# Binding across helix, loop and strand on a DUF5678 domain

A site that combines a helix, a loop and a strand asks for several kinds of chemistry at once. Its nonpolar groups can be covered, but nearby polar groups need new partners for any water they lose. Here a nanobody faces such a site on a bacterial DUF5678 domain-containing protein.

Target sequence: MRDSRWDPADTVKCEQIWKEYQQQHDLSARYGQTAGIDPKTGRIWFGESIRDVVNQREAEGLKSPLFFERVGHETYYLKGGRR

Starting binder: QLQLQESGPGLVKPSETLSLTCTVSGGSVSTIGYFWGWIRQPPGKGLEWIGHILSSGNTYYNPSLENRVTISVDTSKNQFSLKLSSVTAADTAVYYCARSPMTSSDYDHRGQGTLVTVSS

The two are predicted to dock like this:
Amino acid sequence: MRDSRWDPADTVKCEQIWKEYQQQHDLSARYGQTAGIDPKTGRIWFGESIRDVVNQREAEGLKSPLFFERVGHETYYLKGGRR
Amino acid sequence: QLQLQESGPGLVKPSETLSLTCTVSGGSVSTIGYFWGWIRQPPGKGLEWIGHILSSGNTYYNPSLENRVTISVDTSKNQFSLKLSSVTAADTAVYYCARSPMTSSDYDHRGQGTLVTVSS
Repeated sequence: MRDSRWDPADTVKCEQIWKEYQQQHDLSARYGQTAGIDPKTGRIWFGESIRDVVNQREAEGLKSPLFFERVGHETYYLKGGRR
Repeated sequence: QLQLQESGPGLVKPSETLSLTCTVSGGSVSTIGYFWGWIRQPPGKGLEWIGHILSSGNTYYNPSLENRVTISVDTSKNQFSLKLSSVTAADTAVYYCARSPMTSSDYDHRGQGTLVTVSS
């Protein structure tokens, strides 16, 4: 990470935010999307790609770095599938 | 129906701590995925974000105020609160509590607001 505004603790914050959010929200309609998380506000964006999320942020006048994850629950809460 | 209502003293002396409580009814402060926040509007000025808290206890503050701000949640009373220390006349404003989804910059519920005057 090259941005002096990104602290290693920011990664840990975002991982926890994302873990908690996923546990309480049905994200099945968003599988395959990219989530971007801002450690400074806790806000989450969803987009089709990292570029899409960055474009949304820039449209809001925001340029600070984000934590990115792919929305793609491998069905771990059901362990090995459906039904 | 979710409702938010601010409460607290309307008059605070300079250098003291402004303390407000938001009481939530028709919903729970423990609901995941929402920010529970405070905004204010000084006379003749625009809205200023103070900060917000997640039900997990994580807080996020406006950098211009972060030295003086504490936001907390009390799940047993279904309330969240604001403390702003070392107030001056510049802190005179209408204060609002509000809820916002973590995925939005828009508040989906906001209190009616309460005027806090800092008397010199």

All structures and binding effects described here come from computational prediction rather than measurement. Residues are numbered sequentially along each chain, not by an antibody convention. Each round makes one swap in the running best, which is initially the starting binder, and is judged against it.

## CDR1 at the end of the target helix

Round 1 tries G33Y, where the binder's glycine only grazes target Y21 and H25. With G33Y, the binder is predicted to hold the target less firmly. The tyrosine cannot be placed reliably, so contacts offer no explanation.

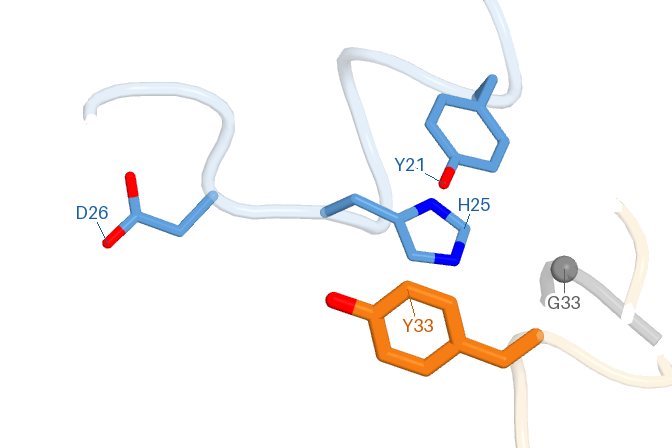
G33Y beside target Y21, H25 and D26, with the old side chain gray, the new one orange and target residues blue. Throughout, dashed lines are the polar contacts of just the one model drawn; a bond that most other predictions lack is treated as absent in the text.

Round 2 makes I32A, shortening a binder side chain that rests on target Q24. Predicted affinity is greatly improved, and I32A enters the running best. Alanine still meets Q24, while binder W49, Y60 and T103 gain packing against target T41, I17 and Y21, respectively. Less bulk at this edge may let the whole binding face settle closer.

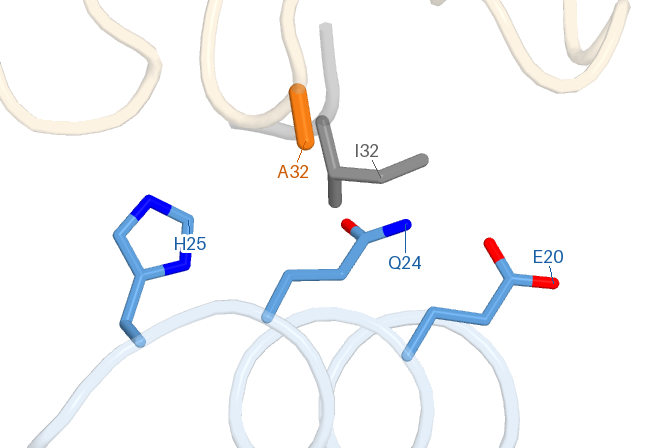
I32A beside target E20, Q24 and H25.

Round 3 tests G33Q on a glycine that now lightly brushes target Q24 and H25. In the modelled complex, this is a strongly affinity-reducing change. Glutamine lies against H25, but binder F35 loses its packing with target T41, as does binder M102 with target Y21 and I44. The local gain seems to come with a poorer fit elsewhere.

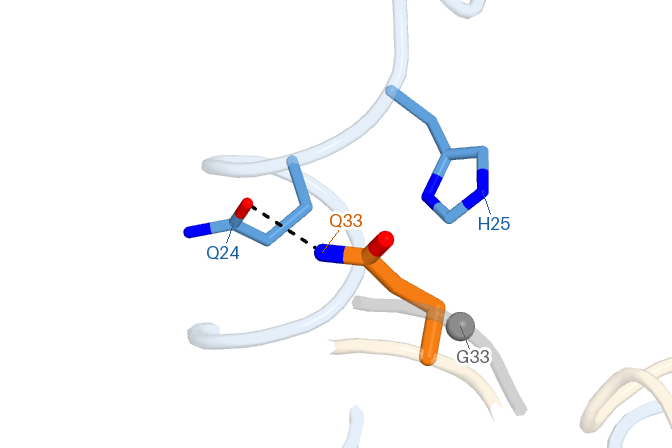
G33Q beside target Q24 and H25.

## CDR2 between the target's helix and loop

Round 4 introduces N58K, where the binder's asparagine is just within reach of target E20. In a word, the prediction is worse. Lysine only skims target I17 and forms no salt bridge with E20, so its charge probably goes unrewarded.

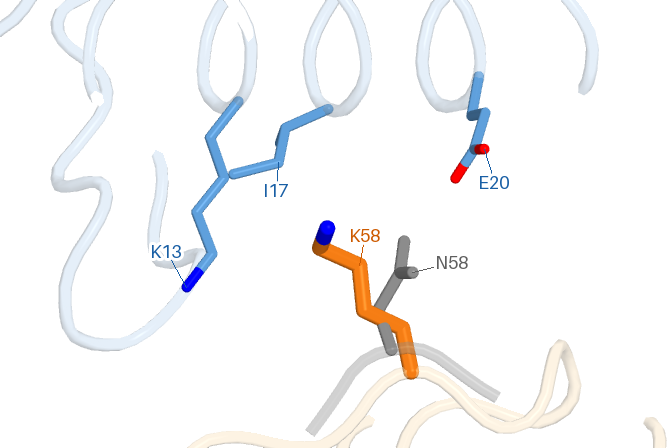
N58K beside target K13, I17 and E20.

Round 5 makes Y60L, replacing a binder ring that spans target K13 and I17 in the helix and K40, T41 and G42 around the loop. The expected consequence is weakened binding. Leucine keeps the loop contacts but loses the helix. Binder S56 gains a hydrogen bond to target E20, while binder F35 slips off target T41. Leucine appears too short to bridge both surfaces.

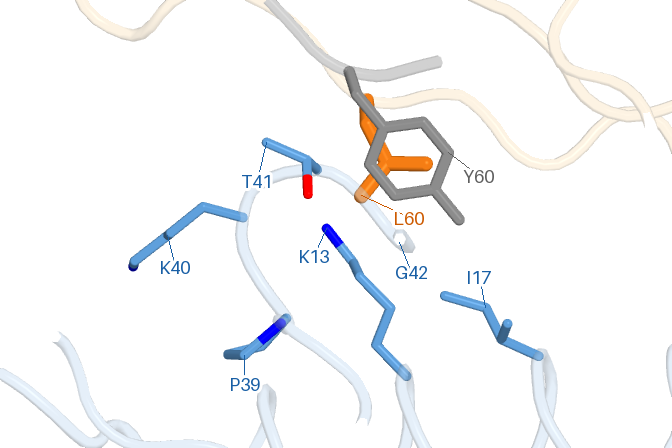
Y60L among target K13, I17, P39, K40, T41 and G42.

## Positions along CDR1 and CDR3

Round 6 tries G33R at the binder glycine bordering target Q24 and H25. With G33R, the modelled binder holds the target far less firmly. No dependable placement emerges for the arginine, though the result suggests that this position accommodates side chains poorly.

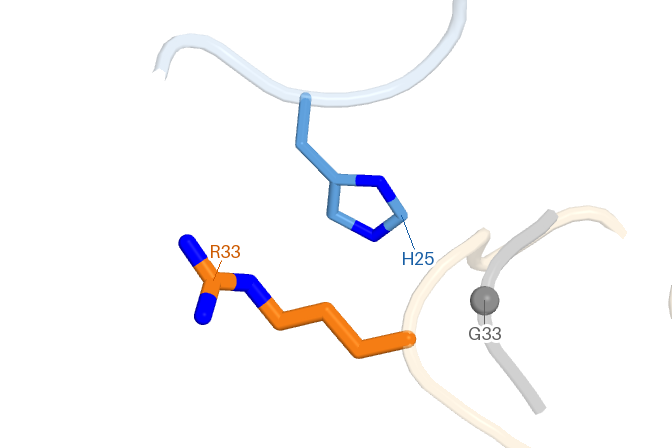
G33R beside target H25.

Round 7 makes S104W in CDR3, where serine has only a glancing contact with target R43. Computed affinity is compromised. The new residue hydrogen-bonds to R43 through the backbone, but its ring finds no packing partner and may simply add unproductive bulk.

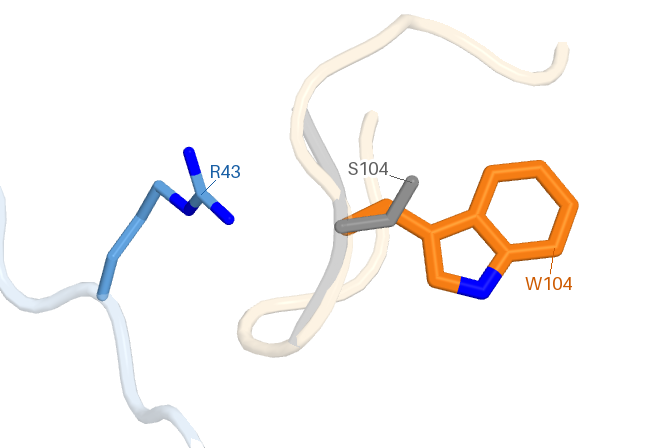
S104W beside target R43.

Round 8 tests T103Q on a binder threonine that sits against target Y21 and F46. The swap is predicted to reduce affinity. Glutamine retains F46 and exchanges packing on Y21 for a hydrogen bond. Binder S104 gains a backbone hydrogen bond to target R43, and binder F35 loses its packing with target T41. Compact threonine may suit this aromatic patch better than a flexible amide.

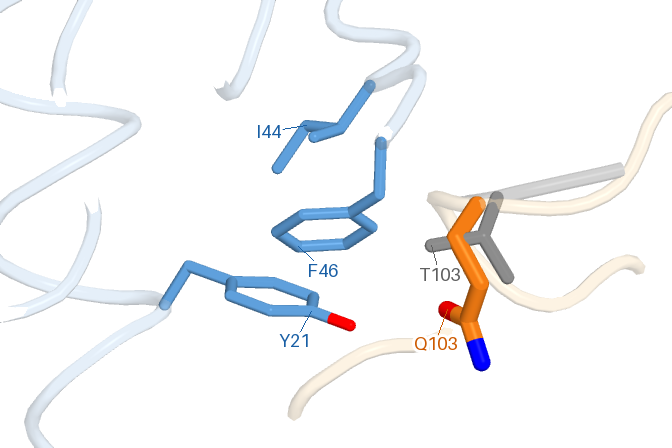
T103Q beside target Y21, I44 and F46.

Round 9 introduces Y107P at a CDR3 tyrosine with no lasting target contact. The computed verdict, in a word, is worse. Proline has no lasting contact either, so the cause is presumably indirect, perhaps a change in loop shape.

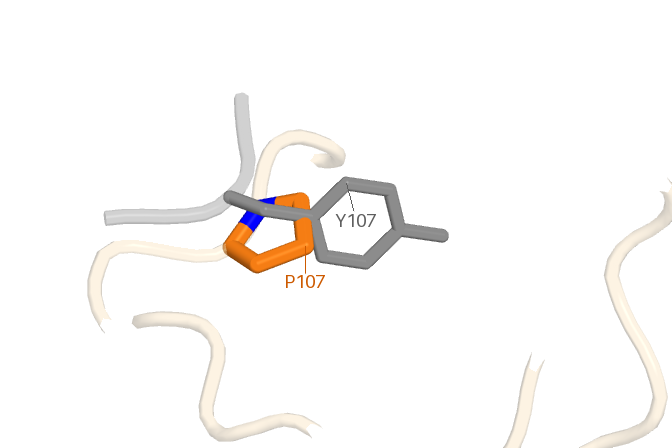
Y107P in the binder, with no target residue near enough to be drawn.

Round 10 tries G33T, again replacing the glycine that skirts target Q24 and H25. The predicted consequence is much weaker binding. Threonine nestles against target Y21, Q24 and H25 and hydrogen-bonds to H25, gains that do not explain the result. Since tyrosine, glutamine and arginine also fare poorly, CDR1 may need the close approach or backbone angles that glycine allows.

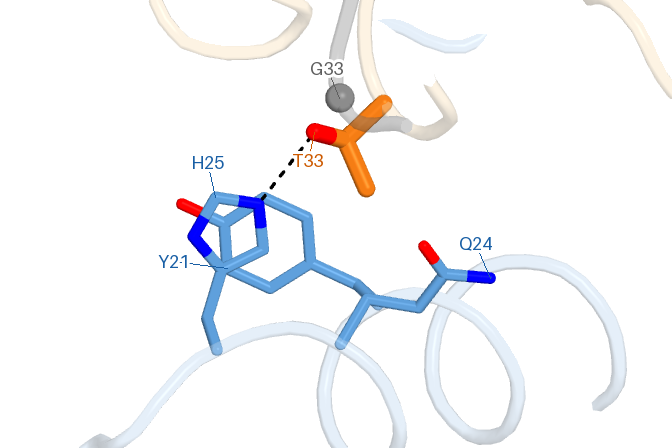
G33T beside target Y21, Q24 and H25.

## CDR2 against the helix face

Round 11 makes Y60F in the running best, which still carries only I32A. The binder's tyrosine covers target K13, I17, K40, T41 and G42. With Y60F, the binder is predicted to hold the target more firmly, and the swap is kept. Phenylalanine covers the same residues, and binder S56 gains a hydrogen bond to target E20, although binder W49 and T103 lose packing with target T41 and Y21, respectively. The S56 bond also appears with leucine, so it cannot be sufficient alone. The likely advantage is keeping the ring's reach without a hydroxyl that is costly to remove from water.

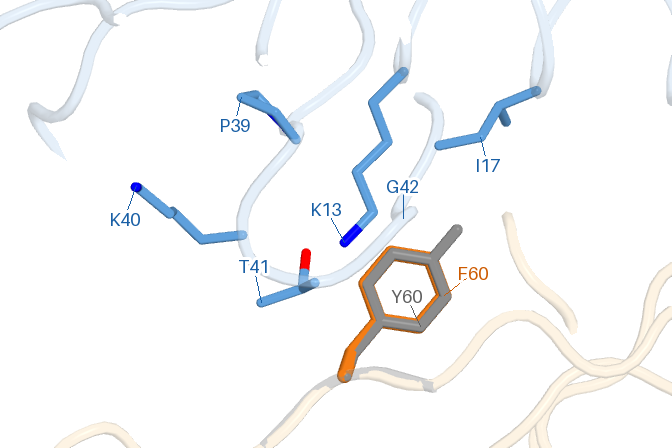
Y60F among target K13, I17, P39, K40, T41 and G42.

Round 12 tests N58H on the asparagine at the fringe of target E20. Predicted affinity is improved, and N58H joins the running best. Histidine hydrogen-bonds to E20 and lies against target Q16 and I17. A flat, polar ring plausibly serves both the polar and nonpolar parts of this surface, as neither asparagine nor lysine does.

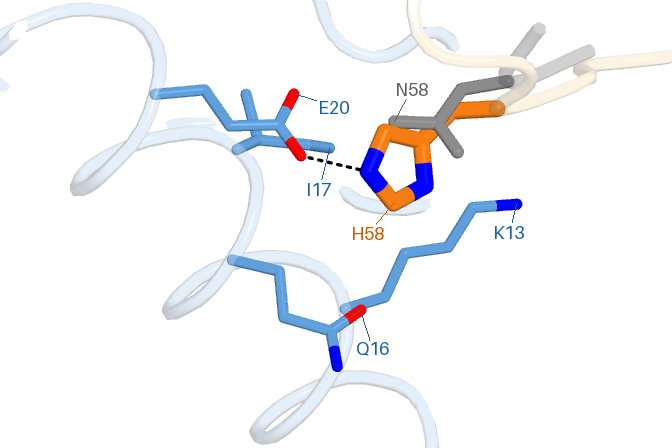
N58H beside target K13, Q16, I17 and E20.

## From the helix end to the target strand

Round 13 makes A32I, restoring the starting residue where alanine touches target Q24. In the modelled complex, this is an affinity-reducing change. Isoleucine reaches target H25 as well as Q24, yet the result agrees with round 2 in suggesting that bulk here hinders the overall fit.

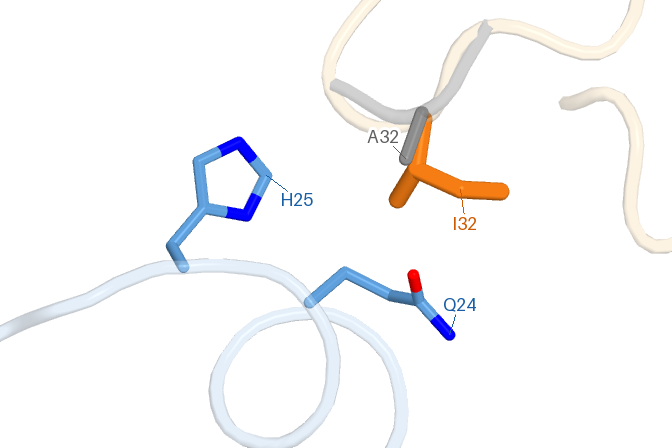
A32I beside target Q24 and H25.

Round 14 tries F35S, replacing a CDR1 ring that lies across target T41, G42 and R43. In brief, the prediction is far worse. Serine makes no sustained target contact, and although binder H52 gains packing with target T41, binder H58 loses it with target Q16. A small hydroxyl group probably cannot cover the backbone exposed around a target glycine as a flat ring can.

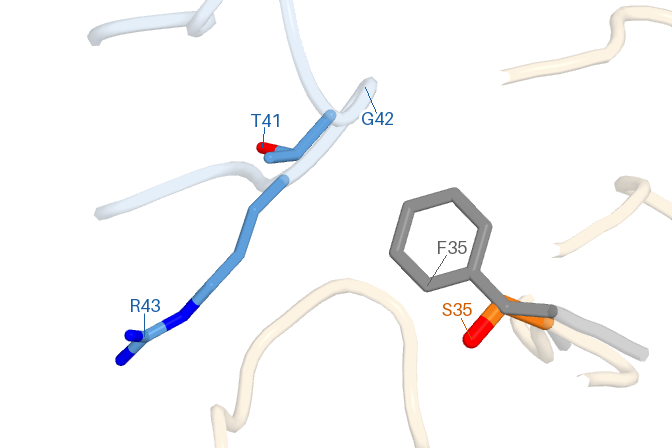
F35S beside target T41, G42 and R43.

Round 15 tests F35T on the same ring over target T41, G42 and R43. The expected consequence is weakened binding. Threonine also fails to engage the target steadily. Binder H52 again gains packing with T41, and binder S104 adds a backbone hydrogen bond to R43, but these apparently do not make up for the ring.

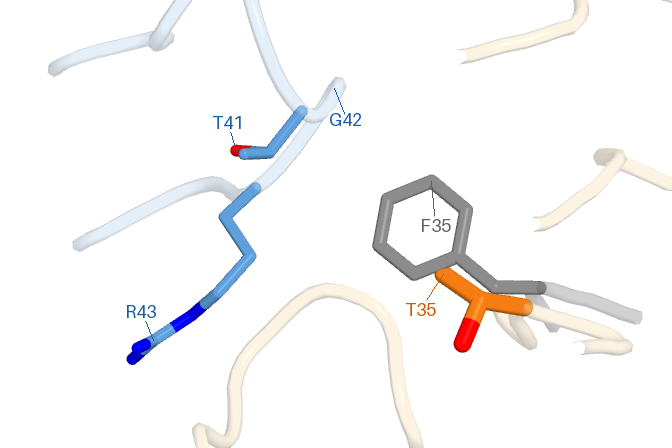
F35T beside target T41, G42 and R43.

Round 16 makes M102I in CDR3, where methionine rests against target Y21 and I44 and shares a backbone-to-backbone hydrogen bond with I44. With M102I, the binder is predicted to hold the target less firmly. Isoleucine preserves these contacts, but binder H58 loses its packing with target I17. Branching near the backbone may shift the binder where flexible methionine adapts.

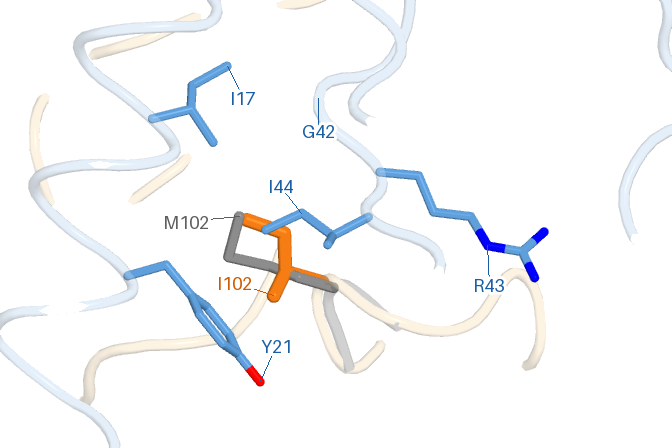
M102I among target I17, Y21, G42, R43 and I44.

## The whole interface

The best design overall is I32A/N58H/Y60F, which is predicted to bind far better than the start.

Final binder: QLQLQESGPGLVKPSETLSLTCTVSGGSVSTAGYFWGWIRQPPGKGLEWIGHILSSGHTFYNPSLENRVTISVDTSKNQFSLKLSSVTAADTAVYYCARSPMTSSDYDHRGQGTLVTVSS

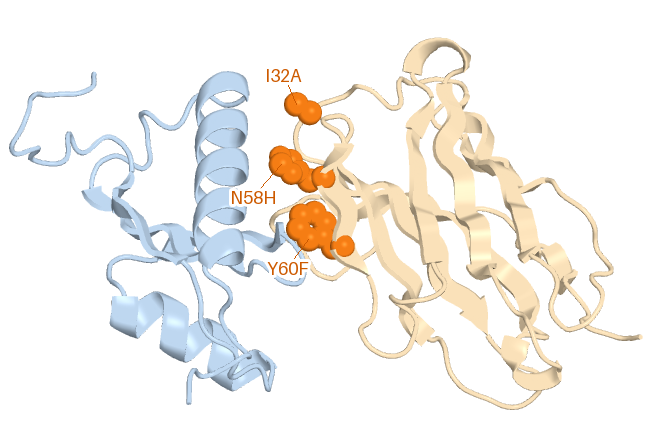
The final complex, with the target pale blue, the binder pale orange and side chains that differ from the start shown as orange spheres.

The predictions favor aromatic rings over the target's loop. Binder F35 covers target T41 through R43, and binder F60 bridges target P39 through G42 to K13 and I17. Along the helix, they favor a polar ring at binder position 58, where histidine packs while sharing target E20 with binder S56 as a hydrogen-bond partner. Binder H52 also bonds to the backbone of target T41, and the backbone of binder T59 to target K13, though no swap tests positions 52, 56 or 59.

At the target strand, the predictions favor unbranched binder M102, paired backbone to backbone with target I44, and compact binder T103 against target F46. At the helix end, they favor minimal bulk, with alanine at binder position 32 and glycine at 33.

They disfavor giving up the binder's rings at 35 or 60, and placing lysine at 58, tryptophan at 104 or proline at 107. Extra contacts alone are a poor guide on this surface, since several swaps add packing or a hydrogen bond and still lower predicted affinity.